Editing a nanobody against a Leptotrichia LprI-domain protein

The surface covered by this nanobody was a patch of helices and adjoining loops on the lysozyme inhibitor LprI N-terminal domain-containing protein from Leptotrichia. It offered an exposed phenylalanine, several aliphatic side chains and a scattering of aspartates. All structures and binding outcomes described here were computed, and none was measured.

Target sequence: MKKMILLLGVILSCVTFAGYEQDVLKKMTPIERKLRAEADSEPLGIAVDILDKLDKSWKAEMNKIYNLYSKKVSESERKKLALEQKNVEKKVVNLDNERIESKGFGNGAIIEFLNDTTEIYKNRTLELAKRYDKLNKK

Starting nanobody: EVQLVESGGGLVQPGGSLTLSCAASGFTFSTAIMAWYRQAPGKKRELVAYISSSGLIGYMKSVKGRFTISRDNAKNSVYLQMNSLRAEDTAVYYCAASLVYSDDAYWGQGTLVTVSS

The predicted pose of the binder on its target:
Amino acid sequence: MKKMILLLGVILSCVTFAGYEQDVLKKMTPIERKLRAEADSEPLGIAVDILDKLDKSWKAEMNKIYNLYSKKVSESERKKLALEQKNVEKKVVNLDNERIESKGFGNGAIIEFLNDTTEIYKNRTLELAKRYDKLNKK
Amino acid sequence: EVQLVESGGGLVQPGGSLTLSCAASGFTFSTAIMAWYRQAPGKKRELVAYISSSGLIGYMKSVKGRFTISRDNAKNSVYLQMNSLRAEDTAVYYCAASLVYSDDAYWGQGTLVTVSS
């Protein structure tokens, strides 16, 4: 009984290579591919709604890893992390302000905005996931 | 025929509130992006707020926190709740739509909002 429990514990340790970054990519890559293909085949107004869904999905992933990483770091690192996150939000606000002032509200302008914000959220998600994985490799 | 009919404009004191409404017909409202523009005398028309069919919302910088755009697809209507009104909000307000198959905008006739003591 003890030997079988130890053997199962060792097997589980050997199987758990994948980190958070690879898990989120495994989940999100097929979703993003499918949604972008669907958006490419639709009129622009329908594409806006599809690409908004993708944008919200990456934002939700960013918020999820931000919360997980924030719980694992020191108070000093948490304060730095909060400032970083505030700057990410500010970048998105600045993009929206620029679009409203210069490009208006048409379907094409909103798609361009969504592509930019999705890239911001995706890159931030993967950056935080990498940092989180480094903490867990101790 | 696309029709956008604004209502709810009027005279209001600084710090007051107004709700603008826009009733739409002649297109599939639920898939359109709806917007409010305004134009003050001697100034260019400017985008105040927009709302997409999925509820993605944007506001011009000077109205954030004071104005709220919303839509009701069952009533084919878009609204602008304007709070904490200022003299610089005085303008003709236009409802606008961008249809699912076009980047061209369709416009209402406008409703006048005057903020004055």
């Amino acid at each position: 009984m003890k030997k079988m429990i130890l053997l199962l514990g060792v097997i589980l340790s050997c199987v758990t290579f994948a980190g958070y970054e690879q898990d989120v990519l495994k989940k999100m890559t097929p979703i993003e591919r499918k949604l972008r293909a669907e958006a490419d085949s639709e009129p622009l107004g329908i594409a806006v709604d599809i690409l908004d869904k993708l944008d919200k999905s990456w934002k939700a992933e960013m918020n999820k890893i931000y919360n997980l990483y924030s719980k694992k770091v020191s108070e000093s690192e948490r304060k730095k992390l909060a400032l970083e996150q505030k700057n990410v939000e500010k970048k998105v606000v600045n993009l929206d302000n620029e679009r409203i002032e210069s490009k208006g509200f048409g379907n094409g302008a909103i798609i361009e905005f969504l592509n930019d914000t999705t890239e911001i959220y995706k890159n931030r998600t993967l950056e935080l996931a990498k940092r989180y994985d480094k903490l867990n490799k101790k | 025929e696309v029709q956008l009919v604004e209502s709810g404009g009027g005279l209001v004191q600084p710090g007051g509130s107004l709700t603008l409404s826009c009733a739409a017909s002649g297109f599939t409202f639920s898939t359109a992006i709806m917007a409010w523009y305004r134009q003050a005398p001697g100034k260019k028309r400017e985008l105040v707020a927009y709302i997409s069919s999925s509820g993605l919302i944007g506001y011009m910088k000077s109205v954030k926190g004071r104005f709220t755009i919303s839509r009701d697809n069952a009533k084919n209507s878009v609204y602008l709740q304007m709070n904490s009104l200022r003299a610089e909000d005085t303008a003709v307000y236009y409802c606008a739509a961008s249809l699912v198959y076009s980047d061209d905008a369709y416009w209402g006739q406008g409703t006048l909002v005057t903020v004055s003591s």

Residues are numbered sequentially along each chain, not by an antibody scheme, and every edit was to the binder. Each design was built on the parent sequence, meaning the best one up to that point, and compared with it.

In the starting model, binder residues I33, A35, Y37, L47, Y50, A96, S98 and A105 gathered around target F105. The binder's CDR2 loop hydrogen-bonded to target D49 and D52, while its CDR3 loop reached target P43, G45, I46 and N107.

The first design, L56→Y + S98→I, sent computed binding sharply down. Binder L56 had rested against target L114, and binder S98 against target F105. Both replacements were bulkier, so crowding was plausible, but the design could not be placed reliably on the target and neither edit could be singled out.

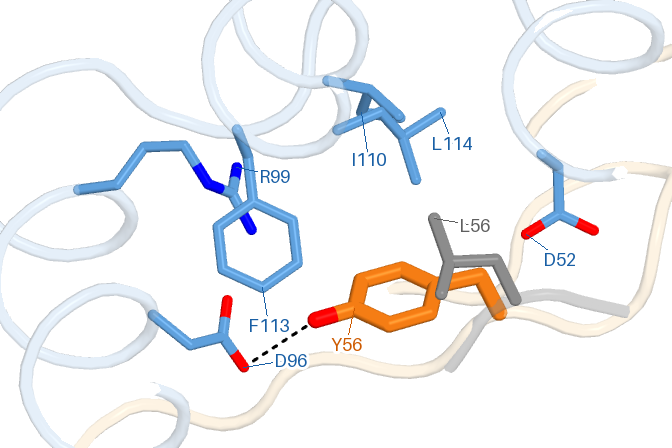
L56→Y is shown near target I110, F113 and L114, with the old side chain gray, the new one orange and target residues blue. Here and below, any dashes link polar atoms that lie close in one sampled model; the text goes by what most predictions agree on, which may be fewer bonds.

A96→L + A97→E was strongly disfavored by the calculation. Binder A96 had sat against target F105, which its neighbor A97 only grazed. No dependable pose emerged, though a leucine may have needed more room than the aromatic ring left, and a glutamate would be costly to bury.

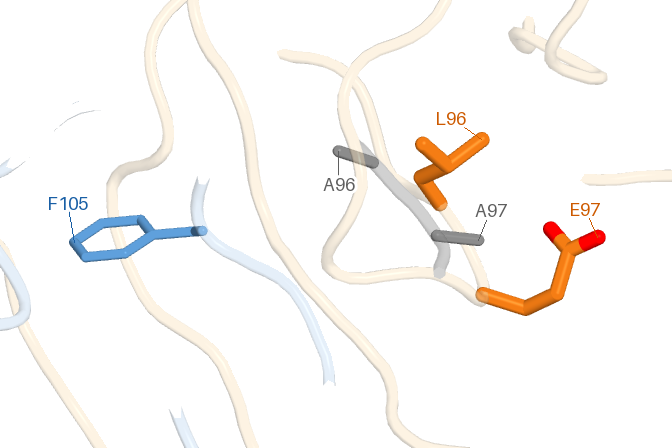
A96→L + A97→E is shown beside target F105.

With V100→F + S102→T, the nanobody was predicted to bind worse. Binder V100 had lain against target G45 and I46, sharing a main-chain hydrogen bond with G45, and binder S102 had bonded through its backbone to target N107. Such bonds demand a close approach, which larger side chains might hinder, but the new arrangement was too uncertain to tell.

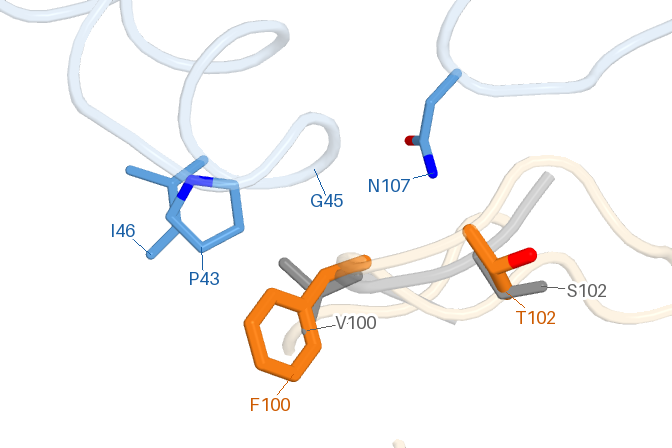
V100→F + S102→T appears with target P43, G45, I46 and N107.

S54→Y + I57→K was predicted to be very damaging. Binder S54 had hydrogen-bonded to target D49 and D52, whereas binder I57 scarcely reached target D96. There was no trustworthy pose to inspect. Tyrosine carries its hydroxyl much farther out than serine does, so it may have been unable to make the same bonds.

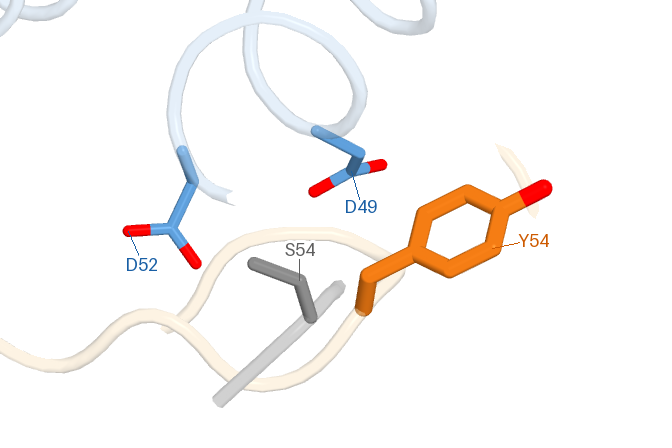
S54→Y is drawn next to target D49 and D52.

Computed binding went down with V100→H + D103→V. The edits put a polar ring where binder V100 had met target G45 and I46, and removed the carboxylate through which binder D103 had bonded to the backbone of target N107 and G108. Either could have mattered, and the calculation did not settle on a placement.

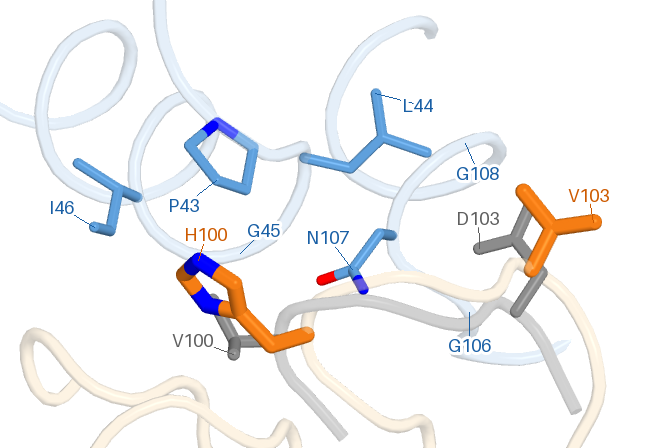
V100→H + D103→V is shown among target G45, I46, N107 and G108.

The calculation disfavored A96→S + Y101→R. Binder A96 had touched target F105, and binder Y101 had leaned on target P43, a common pairing of aromatic and proline rings. Both edits brought more polar groups to nonpolar contacts, a possible explanation that could not be checked without a reliable pose.

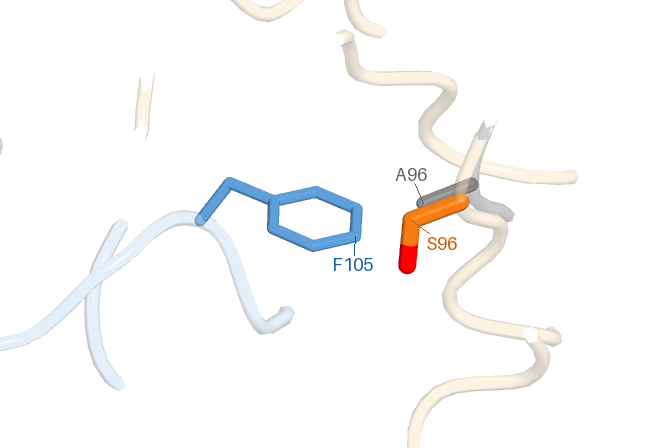
A96→S appears alongside target F105.

G58→S + V100→A improved the modelled interface and became the parent sequence. Binder G58 had hardly reached the target, but serine supplied a hydroxyl that bonded to target D96. Binder A100 kept the main-chain bond to target G45 while giving up valine's contact with target I46, which binder T31 now touched. Binder Y50 lost its packing against target I100. The new bond or an easier fit at G45 may have helped, but their effects were not separated.

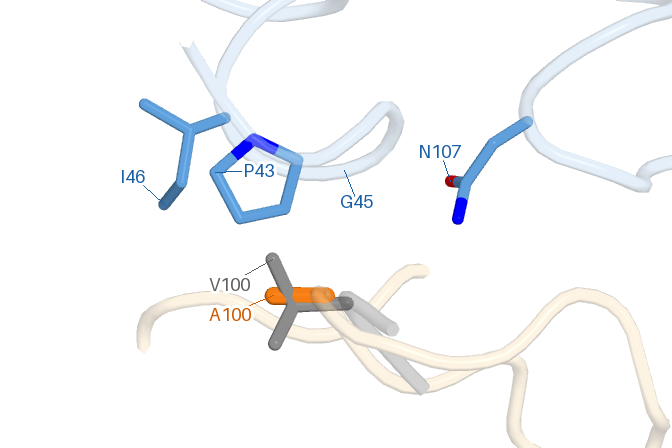
V100→A is shown with target P43, G45, I46 and N107.

F29→S + S52→T left computed binding essentially unchanged, so neither edit was kept. Binder position 29 had no consistent target contact with either residue. Threonine's extra methyl group turned a glancing touch on target V48 into real packing, while binder T31 lost contact with target I46, perhaps offsetting the gain.

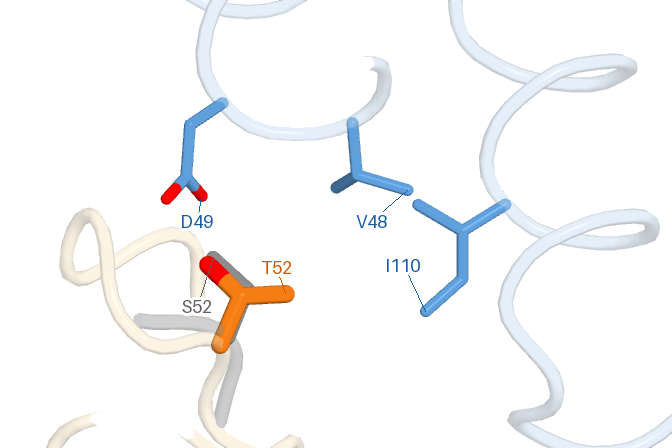
S52→T is drawn with target V48, D49 and I110.

The design carrying S52→M + L56→I was predicted to bind much worse. Binder S52 had sat just short of target V48, and binder L56 against target L114. The new contacts could not be established. Methionine may have been too long for the gap, or isoleucine, which branches nearer the backbone than leucine, may have fitted poorly.

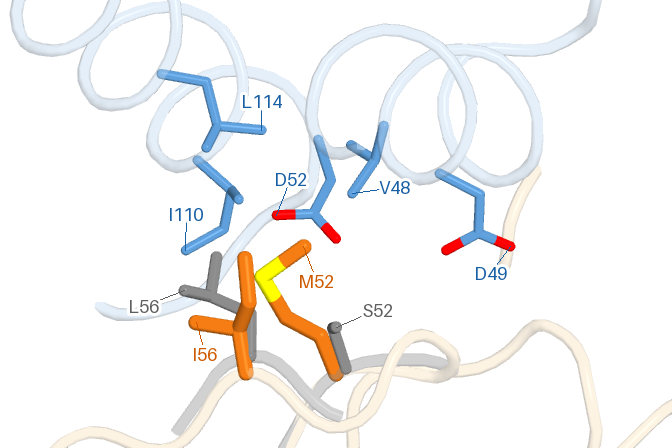
S52→M + L56→I appears near target V48, D49, I110 and L114.

Y101→L + D103→R brought a large fall in computed binding. The first edit removed the ring that had met target P43. The second reversed the charge of a residue that, in this parent sequence, only brushed target L44, N107 and G108. With no credible pose, the cause remained open.

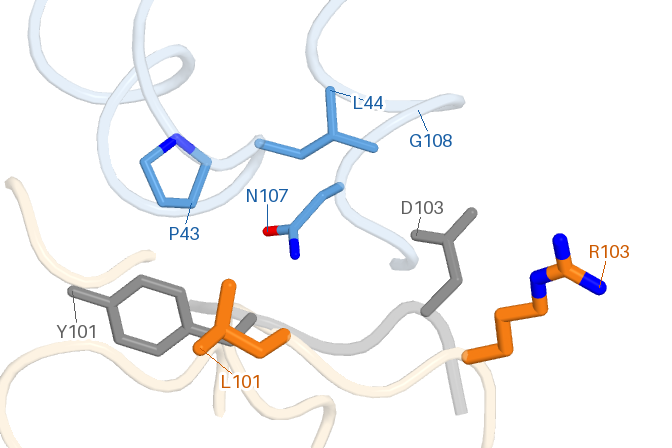
Y101→L + D103→R is shown with target P43, L44, N107 and G108.

A32→S + I33→V + L99→D raised computed binding greatly, and all three edits entered the parent sequence. In CDR1, position 32 made no lasting target contact before or after, while V33 kept isoleucine's packing against target F105 and I110 but no longer reached target N107. Binder D99 bonded to N107 through its backbone, as leucine had, and binder D103 regained its bond to the N107 backbone. Trimming hydrophobic bulk may have let this polar region settle, but these modest changes did not explain so large a gain.

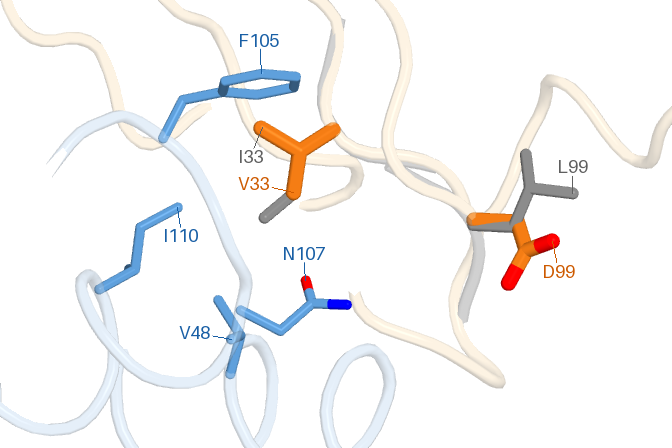
I33→V + L99→D is drawn among target V48, F105, N107 and I110.

S52→T + S98→V was favored by the calculation and was carried forward. Binder T52 packed against target V48 and I110, where serine had made only faint contact, and binder V98 presented a wholly nonpolar side chain to target F105. Binder S102 lost its backbone bond to target N107, and binder D103 switched from that residue's backbone to its side chain. Better hydrophobic packing was a reasonable inference. The earlier neutral design containing S52→T hinted at a role for V98, although its parent sequence and companion edit differed.

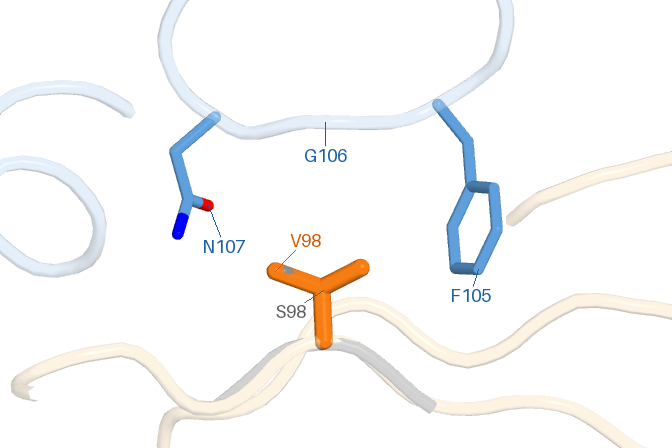
S98→V appears beside target F105, G106 and N107.

The modelled interface deteriorated severely with S54→R + A96→K. Binder R54 formed a salt bridge with target D52 and touched target D49 and K53, but serine's hydrogen bonds to the aspartates disappeared. Binder K96 hardly met target F105, and the framework loosened as binder Y37 left F105 and binder L47 left target G104. The salt bridge apparently could not repay these losses.

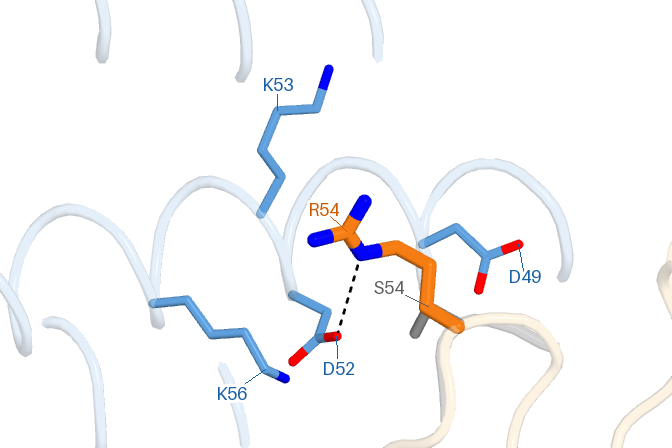
S54→R is shown near target D49, D52, K53 and K56.

S53→K + A100→T was predicted to be highly damaging. Binder K53 traded serine's hydrogen bond to target D49 for a salt bridge, and binder T100 kept the bond to target G45 while adding contact with target I46. Their neighbors fared less well, as binder S54 lost its backbone bond to D49, binder T52 left target I110, and binder T31 left I46. The larger residues may have gained contacts by displacing others.

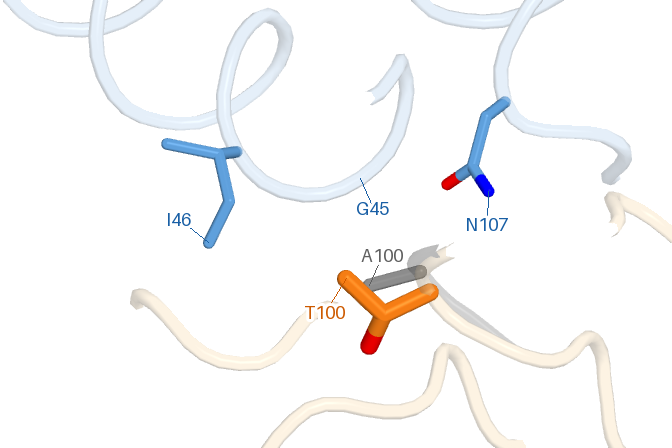
A100→T is drawn with target G45, I46 and N107.

For V33→M + V98→L, computed binding dropped steeply. Binder M33 still met target F105 and I110, and binder L98 reached target G106 as well as F105. Binder Y50 and A100 gained contacts with target R99 and I46, respectively. However, binder A96 came away from F105, binder T52 from I110, and binder D99 lost its backbone bond to target N107. This pattern suggested an overfilled pocket around F105.

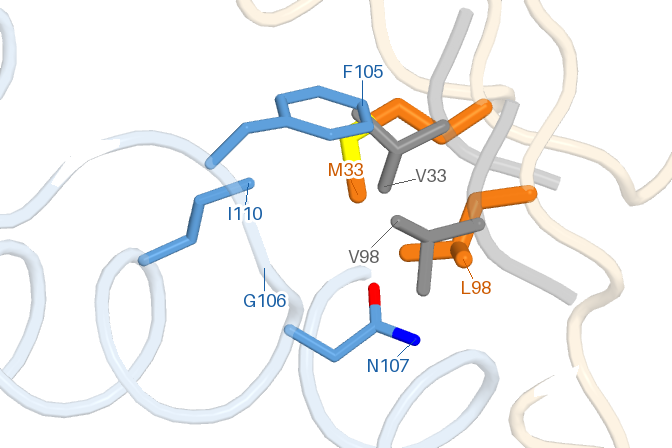
V33→M + V98→L appears with target F105, G106, N107 and I110.

L56→H + S58→R + Y101→L was heavily disfavored by the calculation. It replaced the binder residues that had packed against target L114, bonded to target D96 and rested on target P43. Because separate parts of the interface changed together and no reliable pose resulted, the loss could not be assigned to one edit.

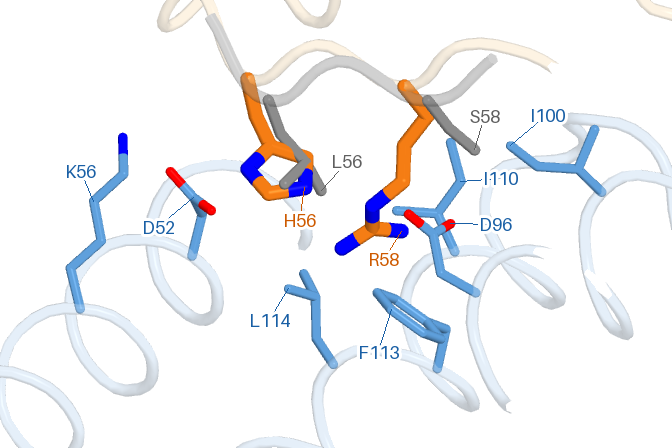
L56→H + S58→R is shown among target D96, I100, F113 and L114.

With S54→E + S58→K, the nanobody was predicted to bind far worse. Binder E54 gave up serine's hydrogen bonds and put a negative charge close to target D49, which probably repelled it. Binder K58 formed a salt bridge with target D96 and lay along target I100 and F113. Meanwhile, binder T52 lost target V48 and I110, and binder T31 lost target I46, suggesting that the disturbance spread beyond the edited sites.

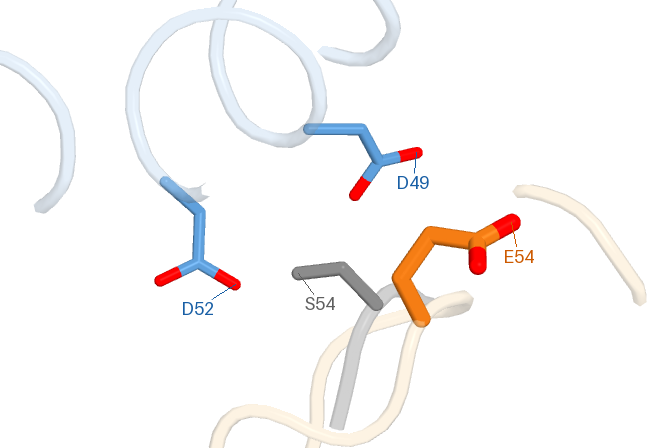
S54→E is drawn beside target D49 and D52.

S58→F + A100→V made the modelled interface deteriorate greatly. Binder F58 spread across target D96, N97 and I100 but could not supply serine's hydrogen bond. Binder V100 recovered contact with target I46, and binder A105 with target F105. In the framework, however, L47 parted from target G104 and F105, and K64 lost its bond to target N97. The bulky ring may have pushed that region away, although its effect was not isolated from valine's.

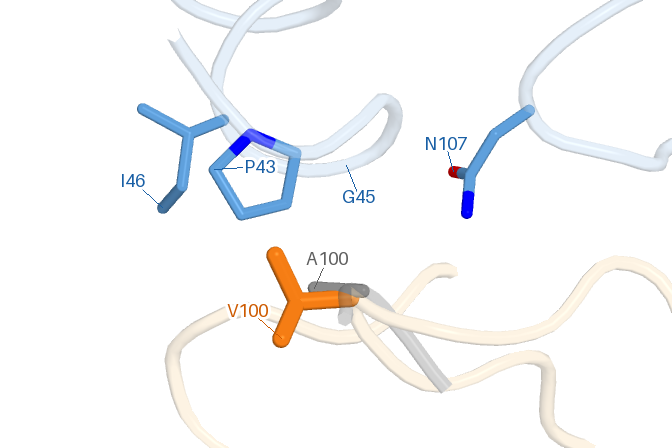
A100→V appears with target P43, G45, I46 and N107.

The best design overall carried A32→S + I33→V + S52→T + G58→S + S98→V + L99→D + V100→A. It was predicted to bind far better than the starting nanobody, and its interface was modelled with confidence.

Final nanobody: EVQLVESGGGLVQPGGSLTLSCAASGFTFSTSVMAWYRQAPGKKRELVAYITSSGLISYMKSVKGRFTISRDNAKNSVYLQMNSLRAEDTAVYYCAAVDAYSDDAYWGQGTLVTVSS

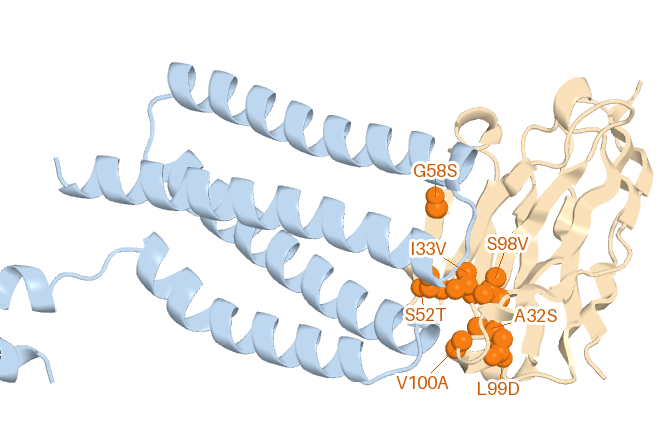
The whole final complex is shown with the target pale blue, the binder pale orange and side chains that differ from the start as orange spheres.

For this target, the predictions favored a snug, mostly nonpolar pocket around target F105, built from binder V33, A35, Y37, L47, Y50, A96 and V98. Binder T52 extended the packing to target V48 and I110, while binder L56 and Y101 covered target L114 and P43. Opposite target D49, D52 and D96, the calculations preferred small hydrogen-bond donors, namely serines at binder positions 53, 54 and 58. In CDR3, they favored a compact A100 with its backbone bonded to target G45, alongside the bonds from binder D99 and D103 to target N107.

Because edits always came in groups, the advice on what to avoid is an inference. The predictions went against designs with long, aromatic or charged side chains at binder positions 53, 54 and 58, even when salt bridges formed. They also went against those with methionine at 33 or 52, anything larger than alanine at 96 or 100, leucine or isoleucine at 98, or replacements for L56, Y101 or D103. On the whole, they favored small side chains that fitted closely and left the packing around target F105 and the hydrogen bonds to the target's aspartates in place.